A tyrosine on a beta strand stands out among the largely hydrophobic side chains of this site, offering both a ring to pack against and a hydroxyl for hydrogen bonds. The target is a bacterial cytoplasmic protein, and the binder is a 79-residue minibinder that meets it with its third and fourth helices.

Target sequence: MLYFTSVLAMAVVAATAAHAADDPTHTDGDKYKVVFENEKVRVLEYKDLPGEKTHQHRHPDFVLYAVSPFKRKISLPDGKEMIREFKGGEIMWSNGQVHIGENVGTTPTHVFMIELKK

Starting binder: MSFEEELEELIKNMSKEERKAIKKAFKELKKALKDNKDIQEALGYIRIFLRIARGSGLSEERQKKLVIFGAKVLAELSQ

In silico complex, binder last:
Amino acid sequence: MLYFTSVLAMAVVAATAAHAADDPTHTDGDKYKVVFENEKVRVLEYKDLPGEKTHQHRHPDFVLYAVSPFKRKISLPDGKEMIREFKGGEIMWSNGQVHIGENVGTTPTHVFMIELKK
Amino acid sequence: MSFEEELEELIKNMSKEERKAIKKAFKELKKALKDNKDIQEALGYIRIFLRIARGSGLSEERQKKLVIFGAKVLAELSQ
């Protein structure tokens, strides 16, 4: 087996793993919709209602744009919780993370997420 | 179609002053991505053009298109 062939096989496996069990479109496909994708970025549209909660899922580094105001509780695997409150029109950068998101406000969540691929 | 042409189409129904401000922010975004790759600076310029667009009565569909445009620019100009 040539060394180059082994590298190519690993690259194919890595691309397939991008849709792994903890991908948001797998865990919460009723809430996450892909609205654009190429080899460098994936843009997700996310919507939920007050009281709704995701399964635990993984994001790479991303930019978030809030279409409308909302309040969310973000829970990390180590048990740490954070409250995030956004106004419509805000943009945020985040490093990649694994989390659970819950709408703890009184308004729907509506965001676009620009996920950066490596 | 070039990014400049795509941007012009997305903002064509805005006022001349709004279009000028957005094109300026886009020029600065391109420079920030090429010169220093500081994502926070780039987000500052993206934030500016989206706020101007929202103030002009931007529909959800046009917000979606502008976010996708910003994503394409980030993808093509960053390493």
């Amino acid at each position: 087996m040539l060394y180059f062939t082994s590298v190519l096989a690993m690259a194919v496996v890595a691309a397939t793993a991008a849709h792994a069990a903890d991908d948001p479109t797998h865990t919460d496909g009723d809430k996450y919709k892909v609205v654009f994708e190429n080899e460098k970025v994936r843009v997700l549209e996310y919507k939920d209602l007050p009281g709704e909660k995701t399964h635990q899922h993984r994001h790479p580094d991303f930019v978030l744009y809030a279409v409308s105001p909302f309040k969310r509780k973000i829970s990390l695997p180590d048990g740490k919780e954070m409250i995030r409150e956004f106004k419509g029109g805000e943009i945020m950068w985040s490093n990649g993370q694994v989390h659970i998101g819950e709408n703890v406000g009184t308004t729907p969540t509506h965001v676009f997420m620009i996920e950066l691929k490596k | 179609m070039s990014f400049e042409e795509e941007l012009e189409e997305l903002i064509k129904n805005m006022s001349k002053e709004e279009r000028k401000a957005i094109k300026k922010a886009f020029k600065e975004l391109k420079k920030a991505l090429k010169d220093n790759k500081d994502i926070q600076e780039a987000l500052g310029y993206i934030r500016i053009f989206l706020r101007i667009a929202r103030g002009s009565g931007l529909s959800e569909e046009r917000q979606k298109k502008l976010v996708i445009f910003g994503a394409k620019v980030l993808a093509e100009l960053s390493q």

None of these binders has been made or tested, so structures and binding effects alike are predictions. Each step mutates the best design so far and is compared with it. Residues belong to the binder unless marked as the target's, as in target Y65, the tyrosine above.

## Step 1: V67→I/I68→W

In helix 4, V67 rests on target Y65, F112 and I114, while I68 touches target F36. The calculation strongly disfavors V67→I/I68→W, and the starting design is retained. The variant has no reliable pose from which to read contacts. Crowding by tryptophan, much the larger change, is plausible, but this step cannot separate the mutations.

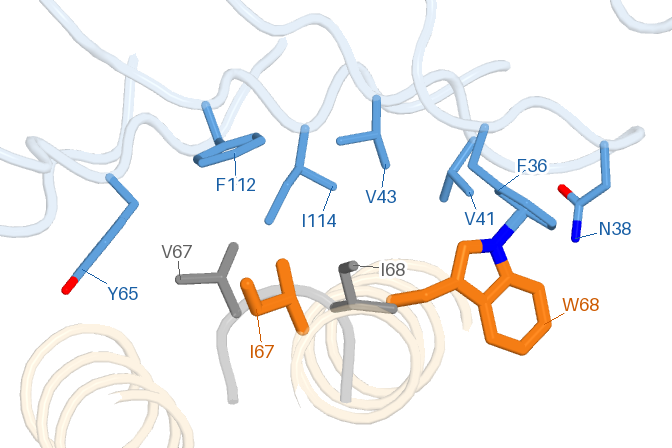
V67→I/I68→W near target F36, Y65, F112 and I114, with old side chains in gray, new ones in orange and target residues in blue. In every panel, a dashed line is a polar contact in that particular model; a bond that most other predictions lack is treated as absent in the text.

## Step 2: G70→I

G70, in helix 4, makes no consistent contact with the target. With G70→I, predicted affinity increases greatly, and the variant becomes the best design so far. The isoleucine packs against target I114, and L74, a turn along, now reaches that residue too. The added side chain probably fills empty space over a hydrophobic surface, and replacing a flexible glycine may also steady the helix.

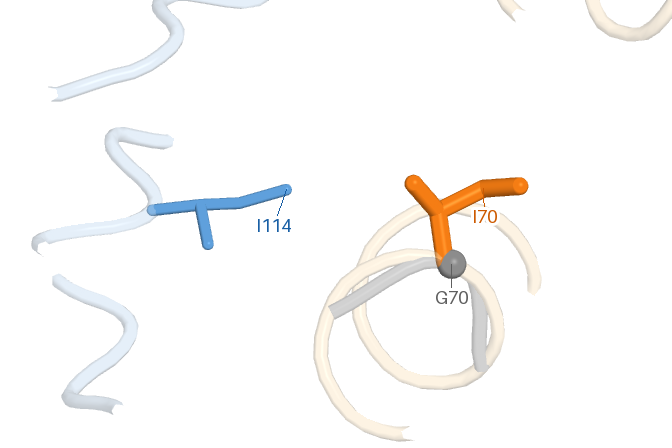
G70→I beside target I114.

## Step 3: K64→F/K72→E

Both lysines lie in helix 4, K64 against target V35 and F112, and K72 against target F36. The modelled interaction gets weaker with K64→F/K72→E, so the pair is dropped. The new residues keep the same partners, while I68 gains target V43 and E60 loses target V67. These small shifts do not reveal whether the rigid ring or the reversed charge is responsible.

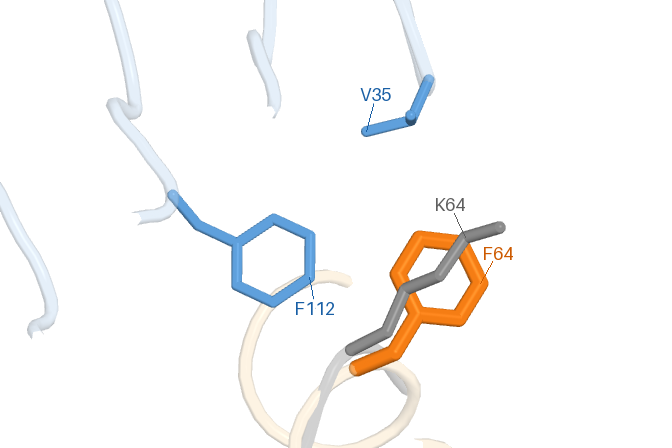
K64→F with target V35 and F112.

## Step 4: R54→K

R54, in helix 3, hydrogen bonds to target Y65 and the backbone of target V67, and lies over target G88 and G89. R54→K is predicted to be tolerated, but brings no gain and is not adopted. Lysine keeps the backbone bond and the glycine contacts, losing only the bond to the tyrosine. A long side chain with a hydrogen bond donor at its tip appears sufficient.

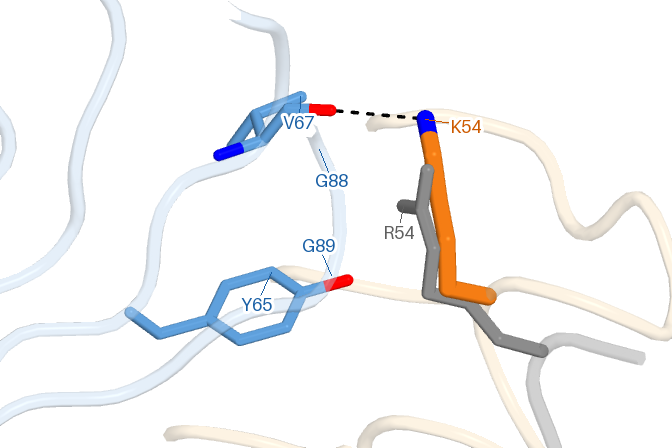
R54→K among target Y65, V67, G88 and G89.

## Step 5: L50→A/V67→H

L50 in helix 3 covers target Y65 and I91, and V67 in helix 4 meets target Y65, F112 and I114. L50→A/V67→H is predicted to be severely damaging and is discarded. No dependable bound arrangement emerges. Alanine removes hydrophobic bulk and histidine brings a polar ring to a nonpolar patch, so either could undermine the packing around the target's tyrosine.

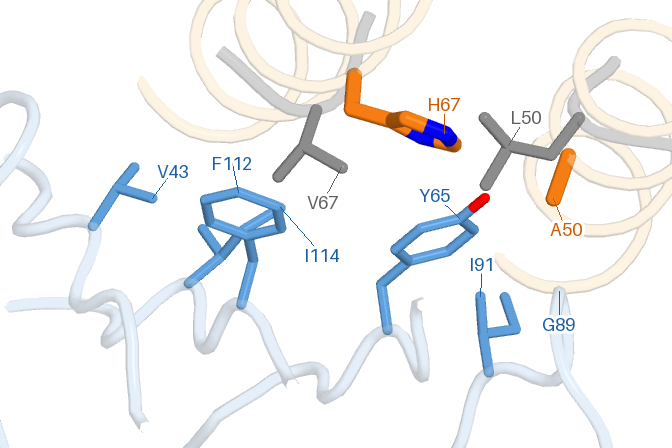
L50→A/V67→H laid onto the earlier design's pose, near target Y65, I91, F112 and I114.

## Step 6: A75→M

Late in helix 4, A75 sits against target K40 and V41. Predicted affinity decreases with A75→M, and the alanine stays. Methionine keeps those neighbors and extends to target N38. The extra reach evidently does not help, perhaps because the helix passes close to the target here and a long side chain is pushed toward polar groups.

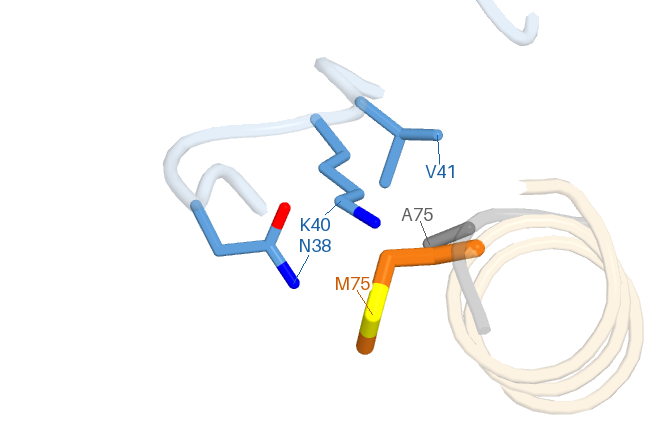
A75→M next to target N38, K40 and V41.

## Step 7: K64→L

K64 lies across target V35 and F112 from helix 4. K64→L leaves the modelled interaction essentially unchanged and is not kept. Leucine touches the same residues, suggesting that lysine contributes through its hydrocarbon stem and that its charge is dispensable.

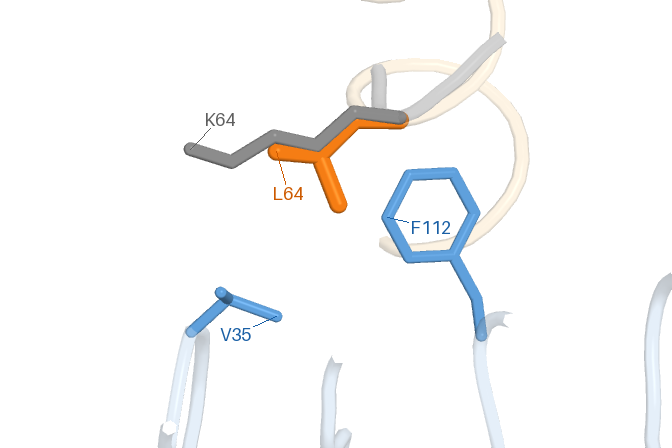
K64→L against target V35 and F112.

## Step 8: R54→K/I70→M

R54 bonds to target Y65 and the target V67 backbone beside target G88 and G89, while the recently added I70 covers target I114. The calculation is indifferent to R54→K/I70→M, so the best design so far stands. Lysine again gives up only the tyrosine bond, and methionine maintains the contact with target I114. Position 70 seems to need hydrophobic bulk more than one exact shape.

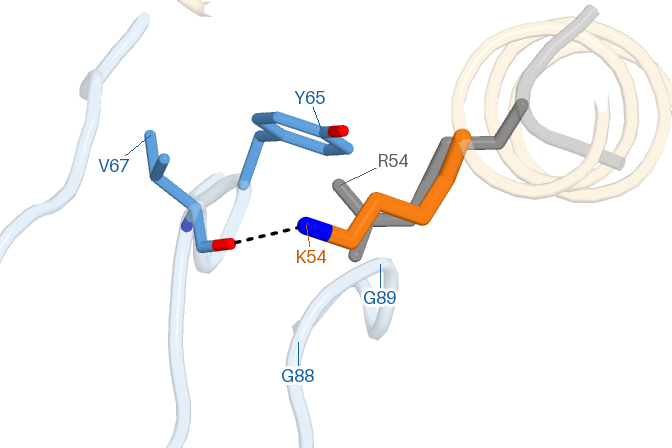
R54→K, one of this step's mutations, with target Y65, V67, G88 and G89.

## Step 9: Q63→L/K72→I

In helix 4, Q63 both packs against and hydrogen bonds to target Y65, and K72 leans on target F36. Predicted affinity holds about level with Q63→L/K72→I, which is not carried forward.

Both replacements keep their packing, although leucine cannot make the hydrogen bond. Elsewhere, E76 forms a salt bridge with target K40, E60 leaves target V67, and binder V67 leaves target Y65. The glutamine's bond may be expendable, or gains and losses may cancel.

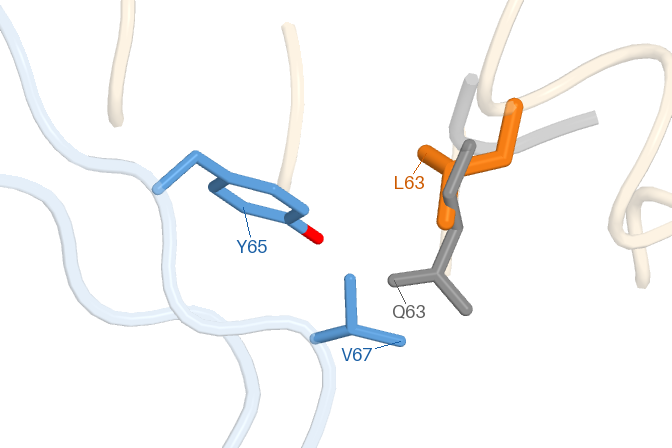
Q63→L near target Y65 and V67.

## Step 10: I39→F/Q63→Y

I39 in helix 3 touches target W93, and Q63 in helix 4 is bonded to target Y65. I39→F/Q63→Y is disfavored by the calculation and set aside.

Phenylalanine adds a contact with target V63, but the new tyrosine only grazes target Y65, V67 and F112. L43 moves from target W93 to I91, and R54 leaves the target's glycines. Salt bridges from K64 to target E45 and E76 to target K40 appear without rescuing the design. One or both rings probably disturb how the helices sit.

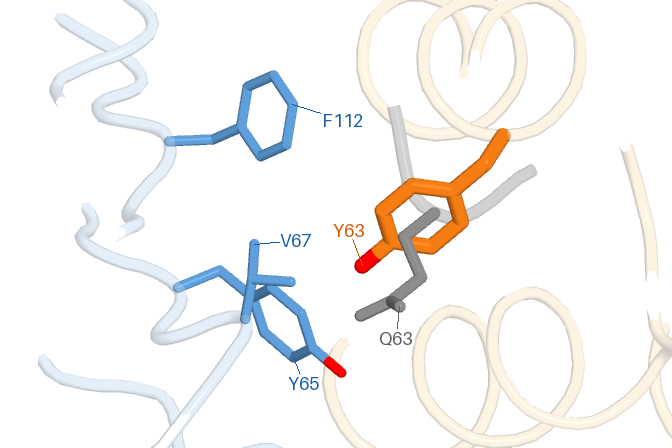
Q63→Y with target Y65, V67 and F112.

## Step 11: L43→W/Q63→N

L43 packs from helix 3 onto target V63 and W93, while Q63 engages target Y65. With L43→W/Q63→N, the modelled interaction gets much weaker, and neither mutation is kept.

Asparagine preserves the hydrogen bond and packing. Tryptophan loses target V63 and lies across target I91, M92 and W93, while E60 lets go of target V67 and L74 of target I114. This suggests the indole is too big for the leucine's place, though the shorter residue at 63 may contribute.

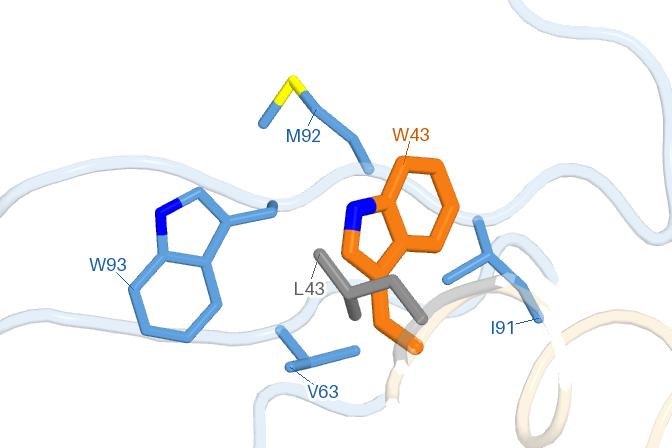
L43→W beside target V63, I91, M92 and W93.

## Step 12: R47→N/L74→Y

R47 in helix 3 rests on target I91, and L74 in helix 4 on target I114 and L116. R47→N/L74→Y is predicted to be roughly neutral and is not adopted.

Asparagine still touches target I91, and tyrosine keeps target L116 while trading target I114 for V41. Helix 3 adjusts: I39, Q40 and L43 gain target V63, W93 and I91 respectively, while R54 loses its backbone bond and target G88. The interface seems able to absorb this pair through offsetting changes.

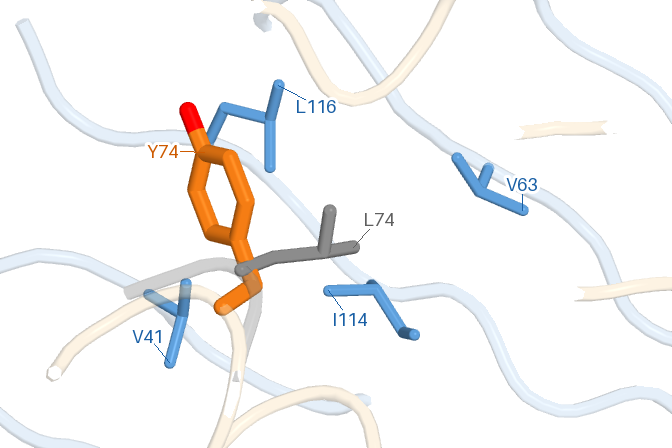
L74→Y among target V41, V63, I114 and L116.

## Step 13: A71→L

A71 points from helix 4 toward target I114. A71→L causes a large decrease in predicted affinity, so alanine remains.

Leucine reaches target F112 as well, and K64 pairs with target E45. However, Q63 loses its bond to target Y65, L43 leaves target W93, and E60 leaves target V67. Such widespread losses suggest that leucine props the binder away from the sheet. Added bulk helps at position 70, yet its neighbor apparently has no room for it.

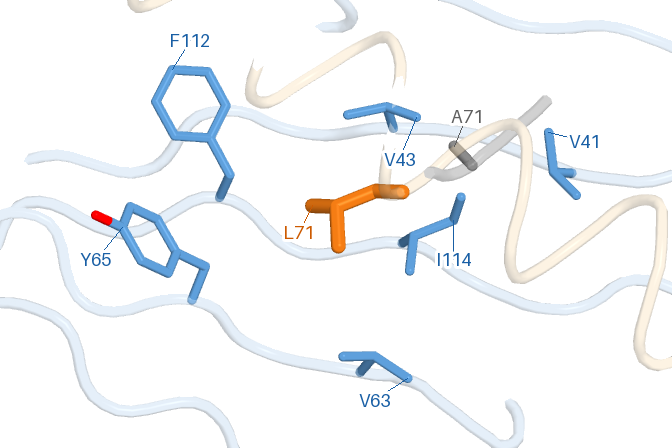
A71→L with target V41, V43, V63, Y65, F112 and I114.

## Step 14: I46→M/R54→G

In helix 3, I46 contacts target I91, and R54 spans target Y65, V67, G88 and G89. The calculation heavily disfavors I46→M/R54→G, and it goes no further.

Methionine stays on target I91, but glycine makes no lasting contact. Helix 4 also suffers, with E60 losing target V67, Q63 its hydrogen bond, and binder V67 its hold on target I114, although K64 and E76 gain salt bridges. Loss of the arginine's anchoring is the likelier cause, but it is not tested alone.

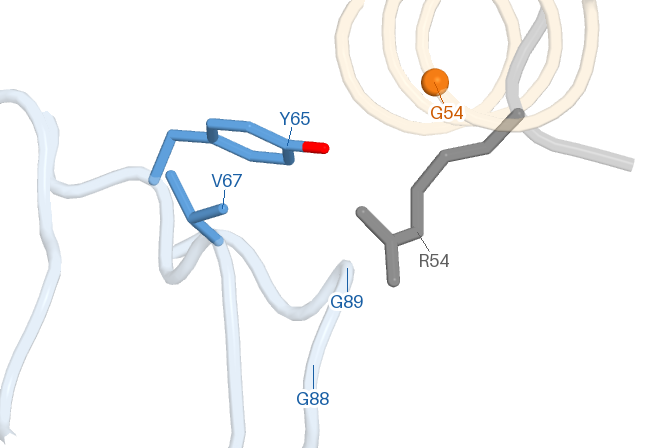
R54→G near target Y65, V67, G88 and G89.

## Step 15: I46→N

I46 packs against target I91 from helix 3. The modelled interaction weakens with I46→N, so the isoleucine is retained. Asparagine hardly reaches target I91, and its polar amide is probably a poor cover for that hydrophobic side chain.

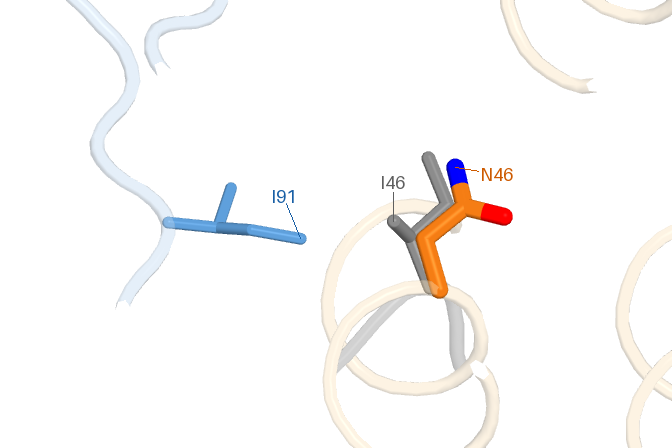
I46→N beside target I91.

## Step 16: Q79→R

Q79, at the binder's C terminus, only brushes target K40. Q79→R makes no appreciable difference to predicted affinity and is left out. Arginine finds no stable partner, as might be expected for a flexible chain end beside a like charge.

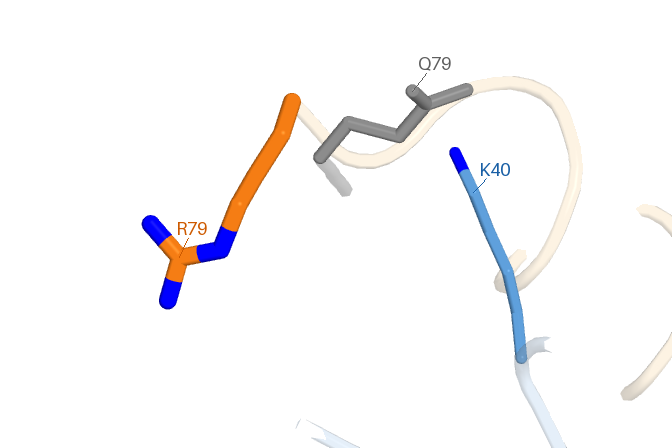
Q79→R near target K40.

## Step 17: L43→I/V67→I

L43 in helix 3 meets target V63 and W93, and V67 in helix 4 meets target Y65, F112 and I114. L43→I/V67→I is predicted to be advantageous and joins G70→I in the best design so far.

Both isoleucines keep the same partners, so the gain may come from a closer fit, with neither mutation credited alone. Since isoleucine is accommodated at 67 here, I68→W becomes the likelier culprit in step 1, although the background differs.

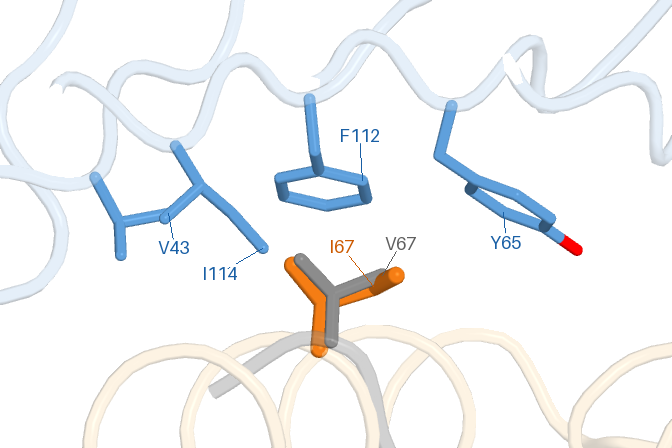
V67→I among target V43, Y65, F112 and I114.

## Step 18: I67→T

The new I67 packs against target Y65, F112 and I114. Predicted affinity decreases sharply with I67→T, and the mutation is rejected.

Threonine holds only target F112. Both R54 and Q63 lose their bonds to target Y65, and L50 leaves target I91, while the K64 and E76 salt bridges reappear. Threonine is close in shape to the original valine, so its hydroxyl is probably the problem in this nonpolar center.

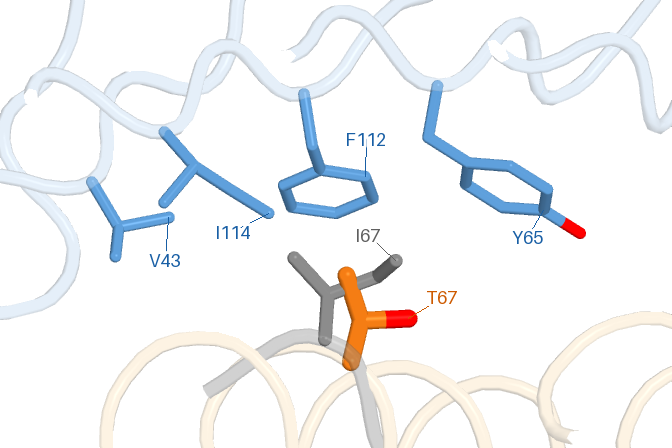
I67→T with target V43, Y65, F112 and I114.

## Step 19: Q40→K/Q63→L

Q40 in helix 3 skims target W93, and Q63 in helix 4 packs on and bonds to target Y65. The calculation neither favors nor disfavors Q40→K/Q63→L, so it is not taken up. Lysine makes no persistent contact, leucine still packs on the tyrosine, and I46 slips off target I91. As in step 9, packing at 63 appears to suffice without the hydrogen bond.

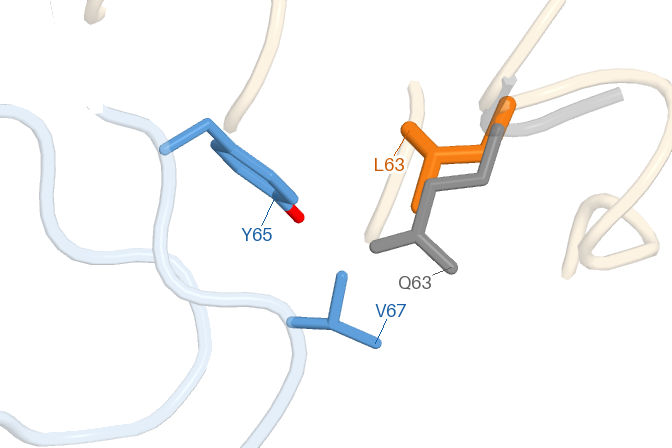
Q63→L beside target Y65 and V67.

## What the target wants

The best design overall comes from step 17. It carries L43→I/V67→I/G70→I, is modelled with a confident interface, and is predicted to bind far more strongly than the starting design.

Final binder: MSFEEELEELIKNMSKEERKAIKKAFKELKKALKDNKDIQEAIGYIRIFLRIARGSGLSEERQKKLIIFIAKVLAELSQ

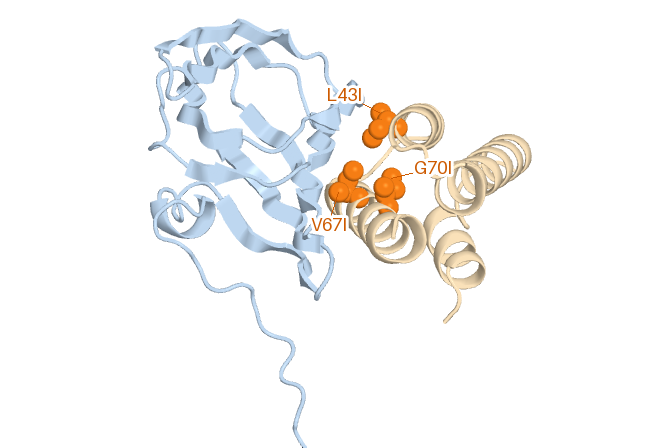
The final complex, with the target in pale blue, the binder in pale orange and side chains that differ from the start as orange spheres.

The predictions favor closely fitted aliphatic side chains over the target's sheet. Position 67 is central, needing isoleucine or valine against target Y65, F112 and I114, and position 70 should cover target I114 with isoleucine or methionine. From helix 3, hydrophobic residues at 43, 46 and 50 cover target V63, W93, I91 and Y65. Position 54 suits a long donor, arginine or lysine, that reaches the backbone of target V67. Leucine is accepted at 63 and 64, and the C terminus appears to matter little.

The calculations disfavor polar residues at 46 and 67, and bulk in place of the alanines at 71 and 75. Large aromatics at 39, 43, 63, 64 or 68 and trimmed side chains at 50 or 54 also fare poorly, though only paired mutations test them. Extra contacts are no guarantee of higher predicted affinity: salt bridges to target E45 and K40 repeatedly appear in variants that lose central packing, and do not make up for it.